The starting design is a 63-residue minibinder, two helices joined by a loop, that lies across the β-strands and neighbouring loops of the crossover junction endodeoxyribonuclease RusA. All the structures and binding effects described here are computed predictions, not measurements.

Target sequence: MTRIELPFPLPVSACFENVPKIGRRATARYREWTNEALWMIKAQKPQKFAGEVSISIGLVAPDKRARDLDNLFKGLLDVLVKAGVIKDDSQKYVRKLSAQWVAAGAPCTVLVTEYEEMAA

Starting binder sequence: HLTKKERLERKLAKLSKDFDRRLKRIEKKAEKKGKKVSEKAVEEAHSDYVENQNEEVEAYESQ

The predicted pose of the binder on its target:
């Protein structure tokens, strides 16, 4: 299993914009966040996973604004795929995802573990 | 002489180190048994860490 610390993720509404004739593309904010996250992952030398994973996320909010937890996953999963930590973020590979708000600590903590299939 | 905030920061740092040690023990146990790391044990360790962080901040804010 591996533990990865990342910057606090952007909500999905801040990750993409619609550009006439081009369609959806990453915002400047999201590109900057992604570059920082990739450098942090590289520096942490995480274990890489070829198969099914379970992911556990802890998040420390940067302020007291109301936030929807489920809007924060897209950038995190995308950067894990880009860094090669997980193969893909589809249901074939990410079998379990859990997330919790944390009162203090690293802005974002991601634990990636091999998924343990339960006998049917 | 530590301020109230500095004492909190030291407690949180200790909890983070305890969390790392617990994760390493889970890994070492799996390695010794030739088994995959227990996903349930990792999730429990993470949830316990979150609860411990939350309890310390709550105690600090109640002062």
């Amino acid at each position: 299993m591996t533990r990865i610390e990342l910057p606090f993720p952007l909500p999905v509404s801040a990750c993409f914009e619609n550009v006439p004739k081009i369609g959806r593309r990453a915002t400047a904010r999201y590109r900057e966040w992604t570059n920082e996250a990739l450098w942090m992952i590289k520096a942490q030398k995480p274990q890489k996973f070829a198969g099914e994973v379970s992911i556990s996320i802890g998040l420390v909010a940067p302020d007291k604004r109301a936030r929807d937890l489920d809007n924060l996953f897209k950038g995190l999963l995308d950067v894990l795929v880009k860094a090669g930590v997980i193969k893909d973020d589809s249901q074939k590979y990410v079998r379990k995802l859990s997330a919790q708000w944390v009162a203090a600590g690293a802005p974002c903590t991601v634990l990636v573990t091999e998924y343990e299939e339960m006998a049917a | 002489h530590l301020t109230k905030k500095e004492r909190l920061e030291r407690k949180l740092a200790k909890l983070s180190k305890d969390f790392d040690r617990r994760l390493k023990r889970i890994e070492k146990k799996a390695e010794k048994k030739g088994k995959k790391v227990s996903e349930k044990a990792v999730e429990e360790a993470h949830s316990d860490y979150v609860e411990n962080q939350n309890e310390e901040v709550e105690a600090y804010e109640s002062q």

The binder's second helix supplies most of the interface. Its E39, E43, H46 and S47 face the target's strands, while V50, Q53, N54 and V57 follow the target from Q100 into the loop of V102, A103 and A104. The first helix rests against target M1 and R3, and the connecting loop meets target T113 and E114. Each mutant is built on and compared with the current lead, the best design so far, and every substitution is in the binder.

What does V50->F do in the middle of the second helix? Predicted affinity decreases sharply. The valine sits against target Q100 and V102, whereas the phenylalanine mutant cannot be placed on the target with confidence. The ring is probably too bulky for this spot.

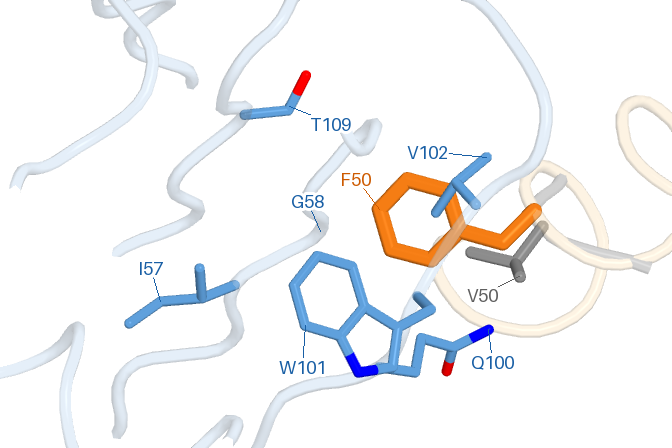
V50->F near target Q100, W101 and V102, with the old side chain in gray, the new one in orange and target residues in blue. The close-ups each come from a single predicted structure, whose polar contacts are dashed; the text goes by what most predictions agree on, which may be fewer bonds.

How does V37->N in the loop combine with H46->Y in the second helix? The mutant is predicted to bind more weakly. Position 37 exchanges packing on target T113 for a backbone hydrogen bond to target E116. The histidine hydrogen-bonds to target S56 and lies against S56, I57 and L111; tyrosine keeps L111 but turns to target Q100 and the G58 backbone. Binder E43 also loses its hydrogen bonds to target S56 and S98. Either substitution could be responsible.

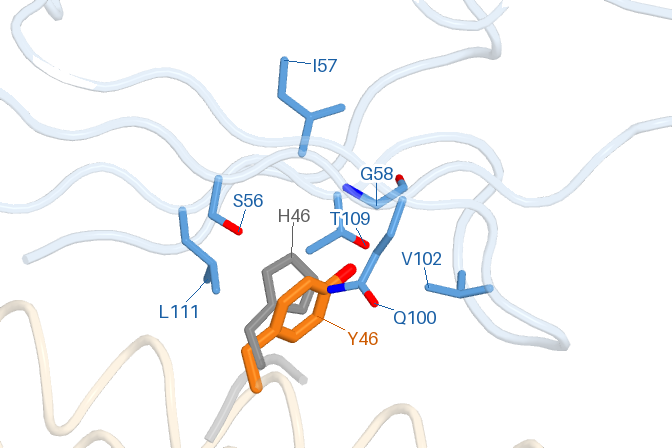
H46->Y among target S56, I57, G58, Q100 and L111.

What about H46->Q with N54->Y, farther along the same helix? This pair ranks lower than the current lead. Glutamine preserves the hydrogen bond to target S56 but lacks the histidine's packing. Tyrosine replaces the asparagine's bond to the target A103 backbone with one to the W101 backbone, and leans on target V102 and A103. Lost packing at position 46 may matter, though the two effects cannot be separated.

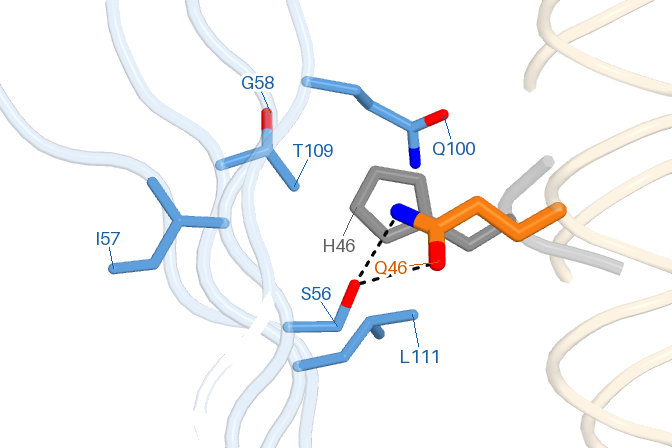
H46->Q beside target S56, I57 and L111.

Does V57->I, near the end of the second helix, make a difference? It is predicted to be harmful. Both side chains touch target A103, but contacts shift elsewhere: binder S47, for example, loses its hydrogen bond to target Q100, and binder V42 leaves target M1. The extra methyl group may nudge the whole helix.

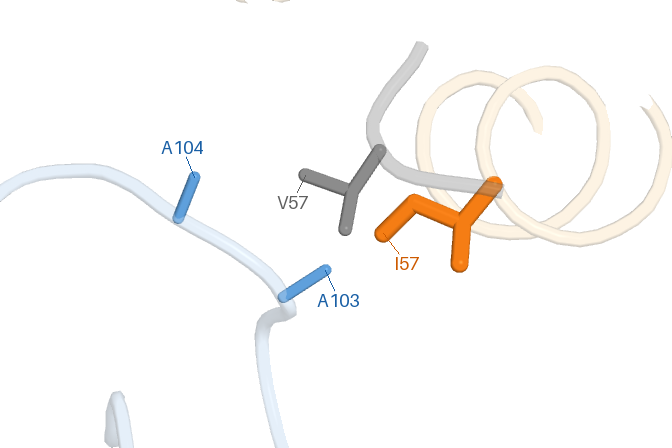
V57->I next to target A103 and A104.

What happens with S38->Y in the loop and V50->L? The mutant is predicted to bind far worse. Beforehand, the serine only grazes target E116 and the valine fits against target Q100 and V102; afterwards, no reliable binding arrangement emerges. Crowding at position 50 would agree with the phenylalanine result, but the tyrosine may contribute.

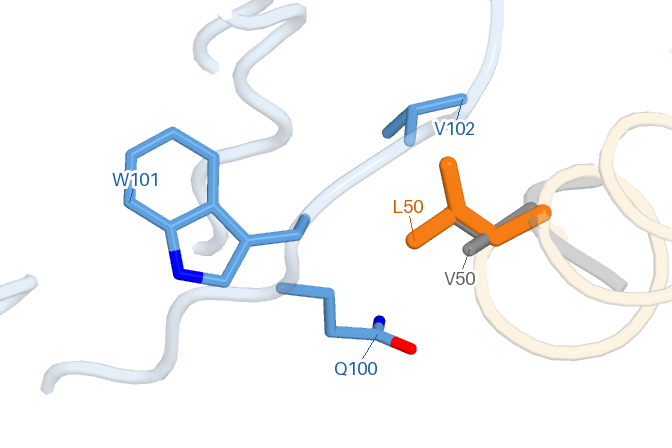
V50->L near target Q100, W101 and V102, with the mutant laid onto the earlier design's pose.

How does N54->L fare? It brings a large decrease in predicted affinity. Leucine is close to asparagine in size, but its side chain cannot hydrogen-bond to the target A103 backbone. The mutant's placement is uncertain, so the importance of that bond is an inference.

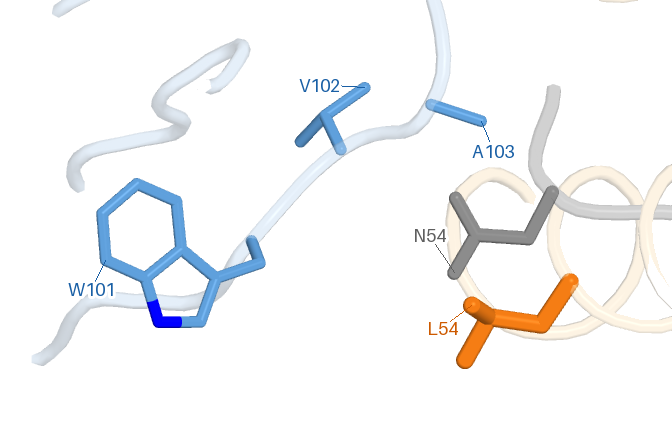
N54->L alongside target W101, V102 and A103.

What follows from reversing a loop charge with K36->E? The mutant ranks far lower. The lysine lies against target E114, and a glutamate there would plausibly be repelled by that acidic neighbour, although there is no dependable model of the new contacts.

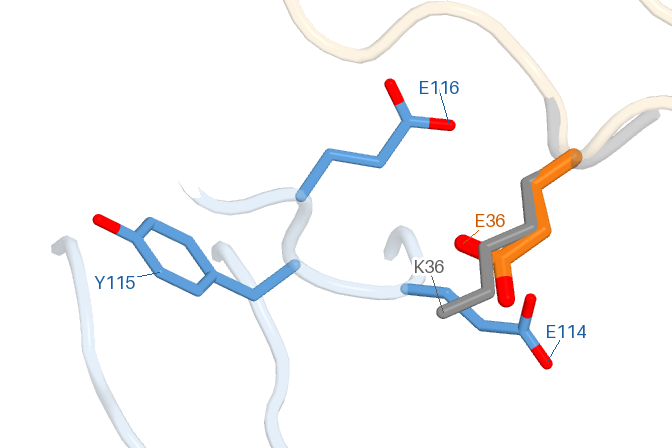
K36->E near target E114, Y115 and E116.

What is the effect of D20->S in the first helix with E39->A at the start of the second? Predicted affinity increases, and this mutant becomes the current lead. Serine makes a hydrogen bond to target R3 in place of the aspartate's salt bridge. Alanine gives up the glutamate's contact with target S54 and its salt bridge to target K96, settling against target T113 and E116.

Nearby, binder E43 takes over the salt bridge to K96 while releasing target S56 and S98, and binder S38 gains a hydrogen bond to target E116. A small residue at 39 may let this corner sit more comfortably, but neither substitution can be credited alone.

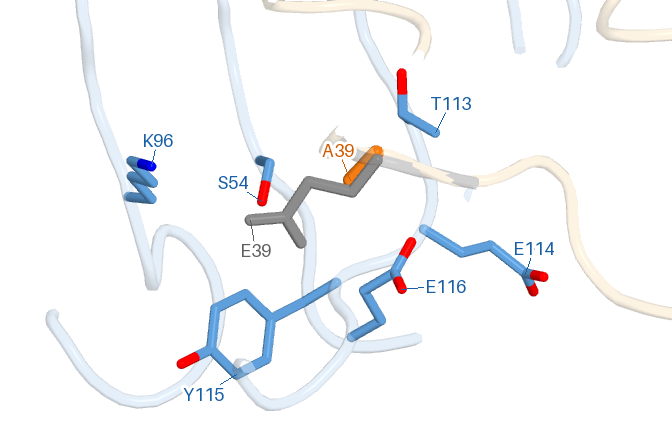
E39->A among target S54, K96, T113 and E116.

With S20 and A39 carried forward, what does N54->R do? The mutant is predicted to bind worse. Arginine loses the hydrogen bond to the target A103 backbone and hardly reaches that residue, while binder Q53 comes away from target V102. The long side chain seems poorly matched to a backbone so close by.

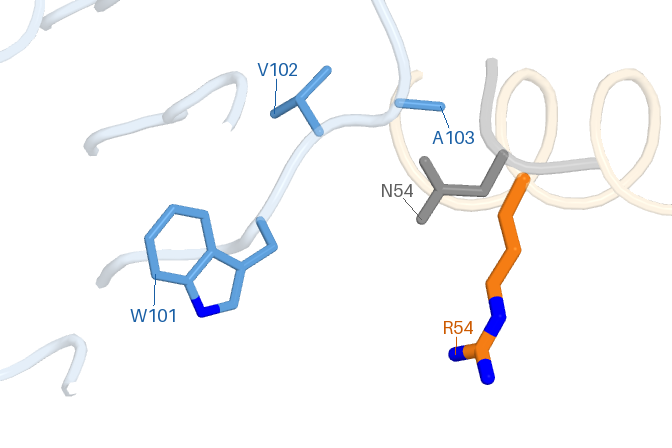
N54->R beside target W101, V102 and A103.

How do S20->T and S38->N work together? The combination is predicted to be harmful. Threonine keeps the hydrogen bond to target R3, but asparagine loses the one that S38 makes to target E116. Binder A39 also loses its backbone bond to E116, and binder Q53 its bond to target A104. The contacts suggest trouble at the binder's loop without proving it.

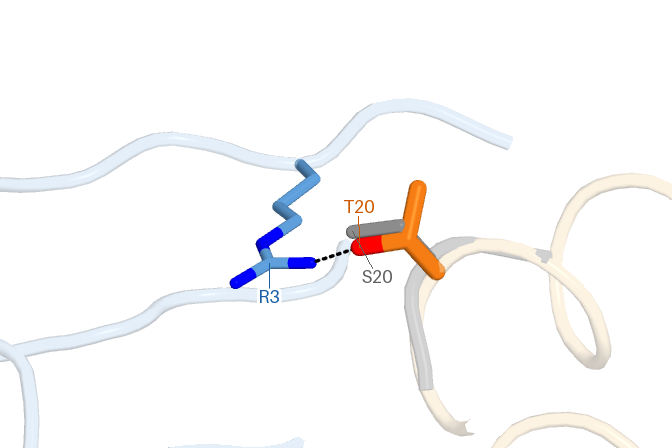
S20->T next to target R3.

What if H46->S shrinks one side chain while V50->W enlarges its neighbour a turn away? Predicted affinity decreases greatly. Tryptophan spreads beyond target Q100 and V102 onto S56, I57, G58, T109 and L111, covering ground the histidine held. Serine makes little contact, the histidine's bond to target S56 is gone, and binder S47 loses its bond to target Q100. Broad coverage apparently cannot replace the original pair's fit.

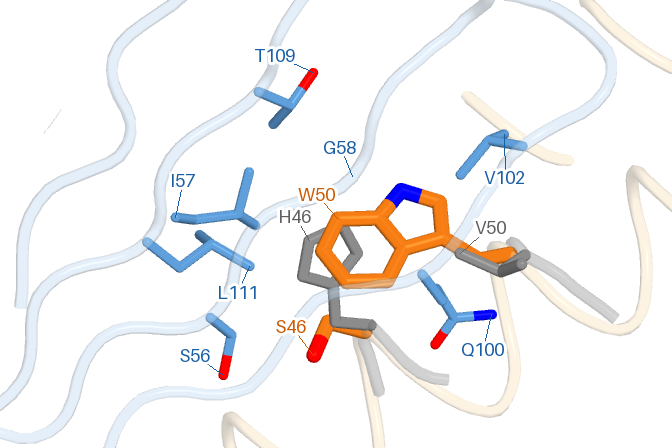
V50->W and H46->S over target S56, I57, Q100, V102 and L111.

And S20->T by itself? This mutant is predicted to bind more tightly, and it becomes the current lead. Serine and threonine both hydrogen-bond to target R3, so the contacts do not explain the gain. The result does point to S38->N as the harmful member of the earlier pair.

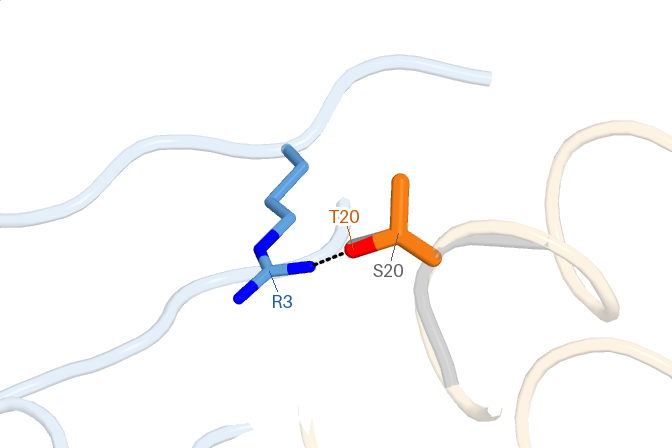
S20->T facing target R3.

On the lead now carrying T20 and A39, how does H46->F compare? It ranks lower. Phenylalanine retains the packing against target S56, I57 and L111 and adds G58, but cannot hydrogen-bond to S56. Binder L23 also parts from target L111, and binder S47 from target Q100. A ring alone appears insufficient here.

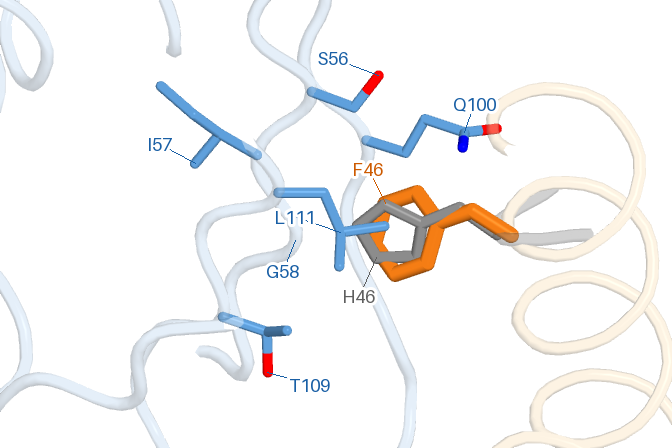
H46->F against target S56, I57, G58 and L111.

What does H46->R do at the same site? The mutant is predicted to bind much more weakly. Arginine keeps the hydrogen bond to target S56 and adds others to the target backbone at S56, I57 and T109. However, binder F19 loses its packing on target R3 and L111, and binder V37 leaves target T113. Accommodating a long, charged side chain may cost more than the new bonds return.

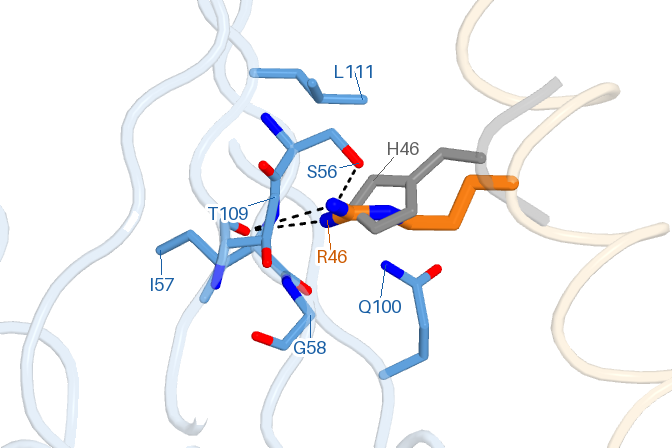
H46->R among target S56, I57, Q100, T109 and L111.

How does the design respond to N54->E? It ranks far lower. Glutamate loses the bond to the target A103 backbone and merely brushes target W101, while binder V50 and Q53 both lose contact with target V102. Unlike an amide, a charged carboxylate cannot donate a hydrogen bond, which may leave it ill suited to this stretch of backbone.

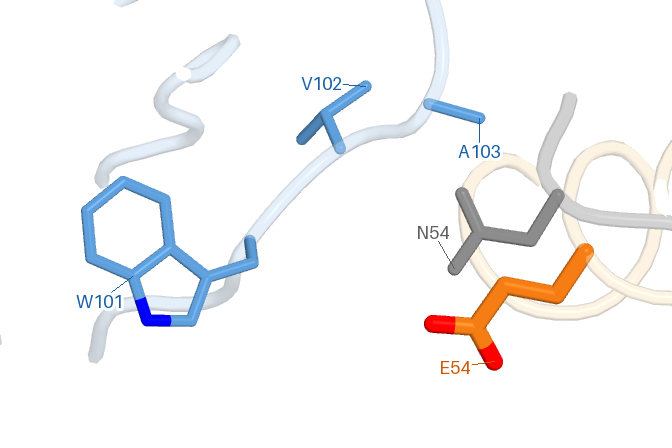
N54->E near target W101, V102 and A103.

What comes of K36->R in the loop? It is predicted to be harmless, ranking about level, and the current lead keeps its lysine. Arginine lies against target E114 as before and adds a hydrogen bond to the target Y115 backbone, with no evident benefit. The shared positive charge may be what counts.

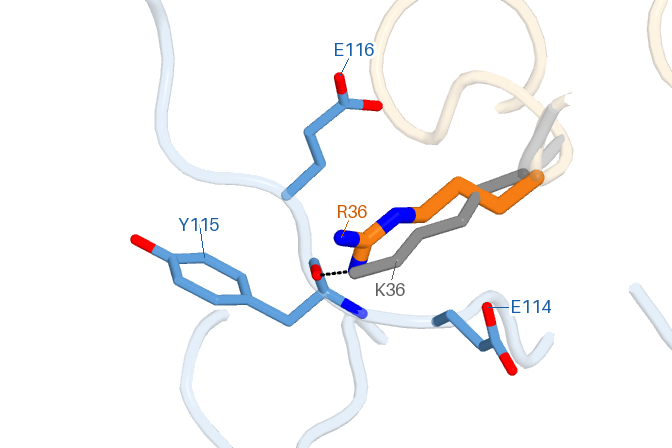
K36->R beside target E114, Y115 and E116.

What about K36->H together with V50->L? The mutant is predicted to bind far worse. Its position on the target is too uncertain to show what replaces the contacts with target E114, Q100 and V102. Histidine is mostly uncharged at neutral pH and leucine is larger than valine, so both are plausible causes.

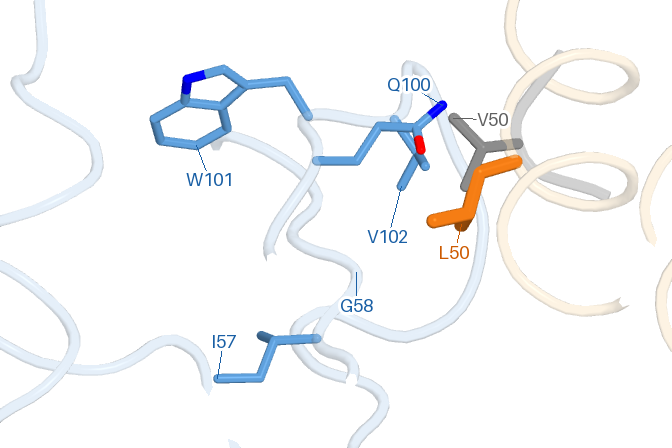
V50->L near target Q100, W101 and V102.

What does Q53->V do where the second helix meets the target's loop? It is predicted to be helpful and is carried forward. Glutamine rests on target V102 and hydrogen-bonds to the A104 backbone; valine gives up that bond and nestles against both residues. A compact nonpolar side chain probably suits this small hydrophobic patch.

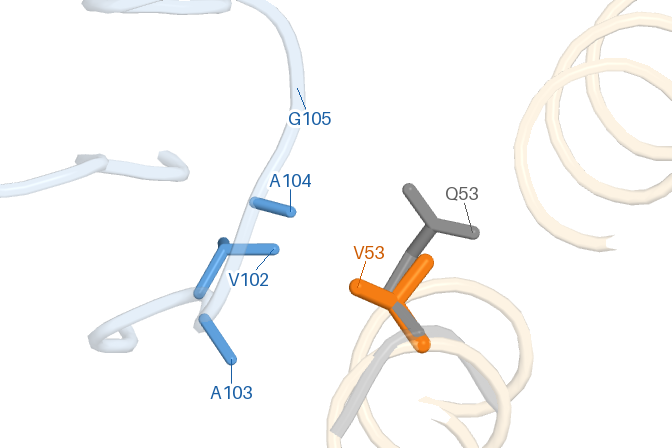
Q53->V against target V102, A103 and A104.

That mutant is the best design overall. It differs from the start by D20->T, E39->A and Q53->V, is predicted to bind far better, and has a confidently modelled interface.

Final binder sequence: HLTKKERLERKLAKLSKDFTRRLKRIEKKAEKKGKKVSAKAVEEAHSDYVENVNEEVEAYESQ

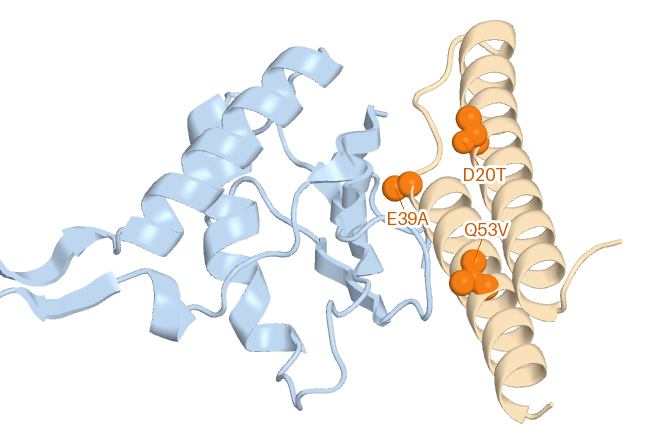
The whole final complex, with the target in pale blue, the binder in pale orange and the side chains that differ from the start as orange spheres.

Against RusA, the predictions favor a closely fitted helix with modest side chains, centred on binder positions 46, 50 and 54. Histidine is preferred at 46, where it combines a hydrogen bond to target S56 with packing on I57 and L111. Valine suits position 50 against target Q100 and V102, and also positions 53 and 57 along the target's loop from V102 to A104. Position 54 favors asparagine, whose short amide bonds to the target backbone at W101 and A103 in the final model.

Around this centre, the predictions favor threonine at 20 facing target R3, a positive side chain at 36 beside target E114, and serine over asparagine at 38. The best design also places a small A39 against target T113, pairs E43 with target K96 and S47 with target Q100, and covers target M1 and L111 using the nonpolar F19, L23 and V42.

The predictions argue against extra bulk at 50 or 57, a negative charge at 36, and swapping H46 or N54 for nonpolar or longer charged residues. Added contacts alone are a poor guide on this surface, since they can come at the expense of the fit elsewhere along the binder.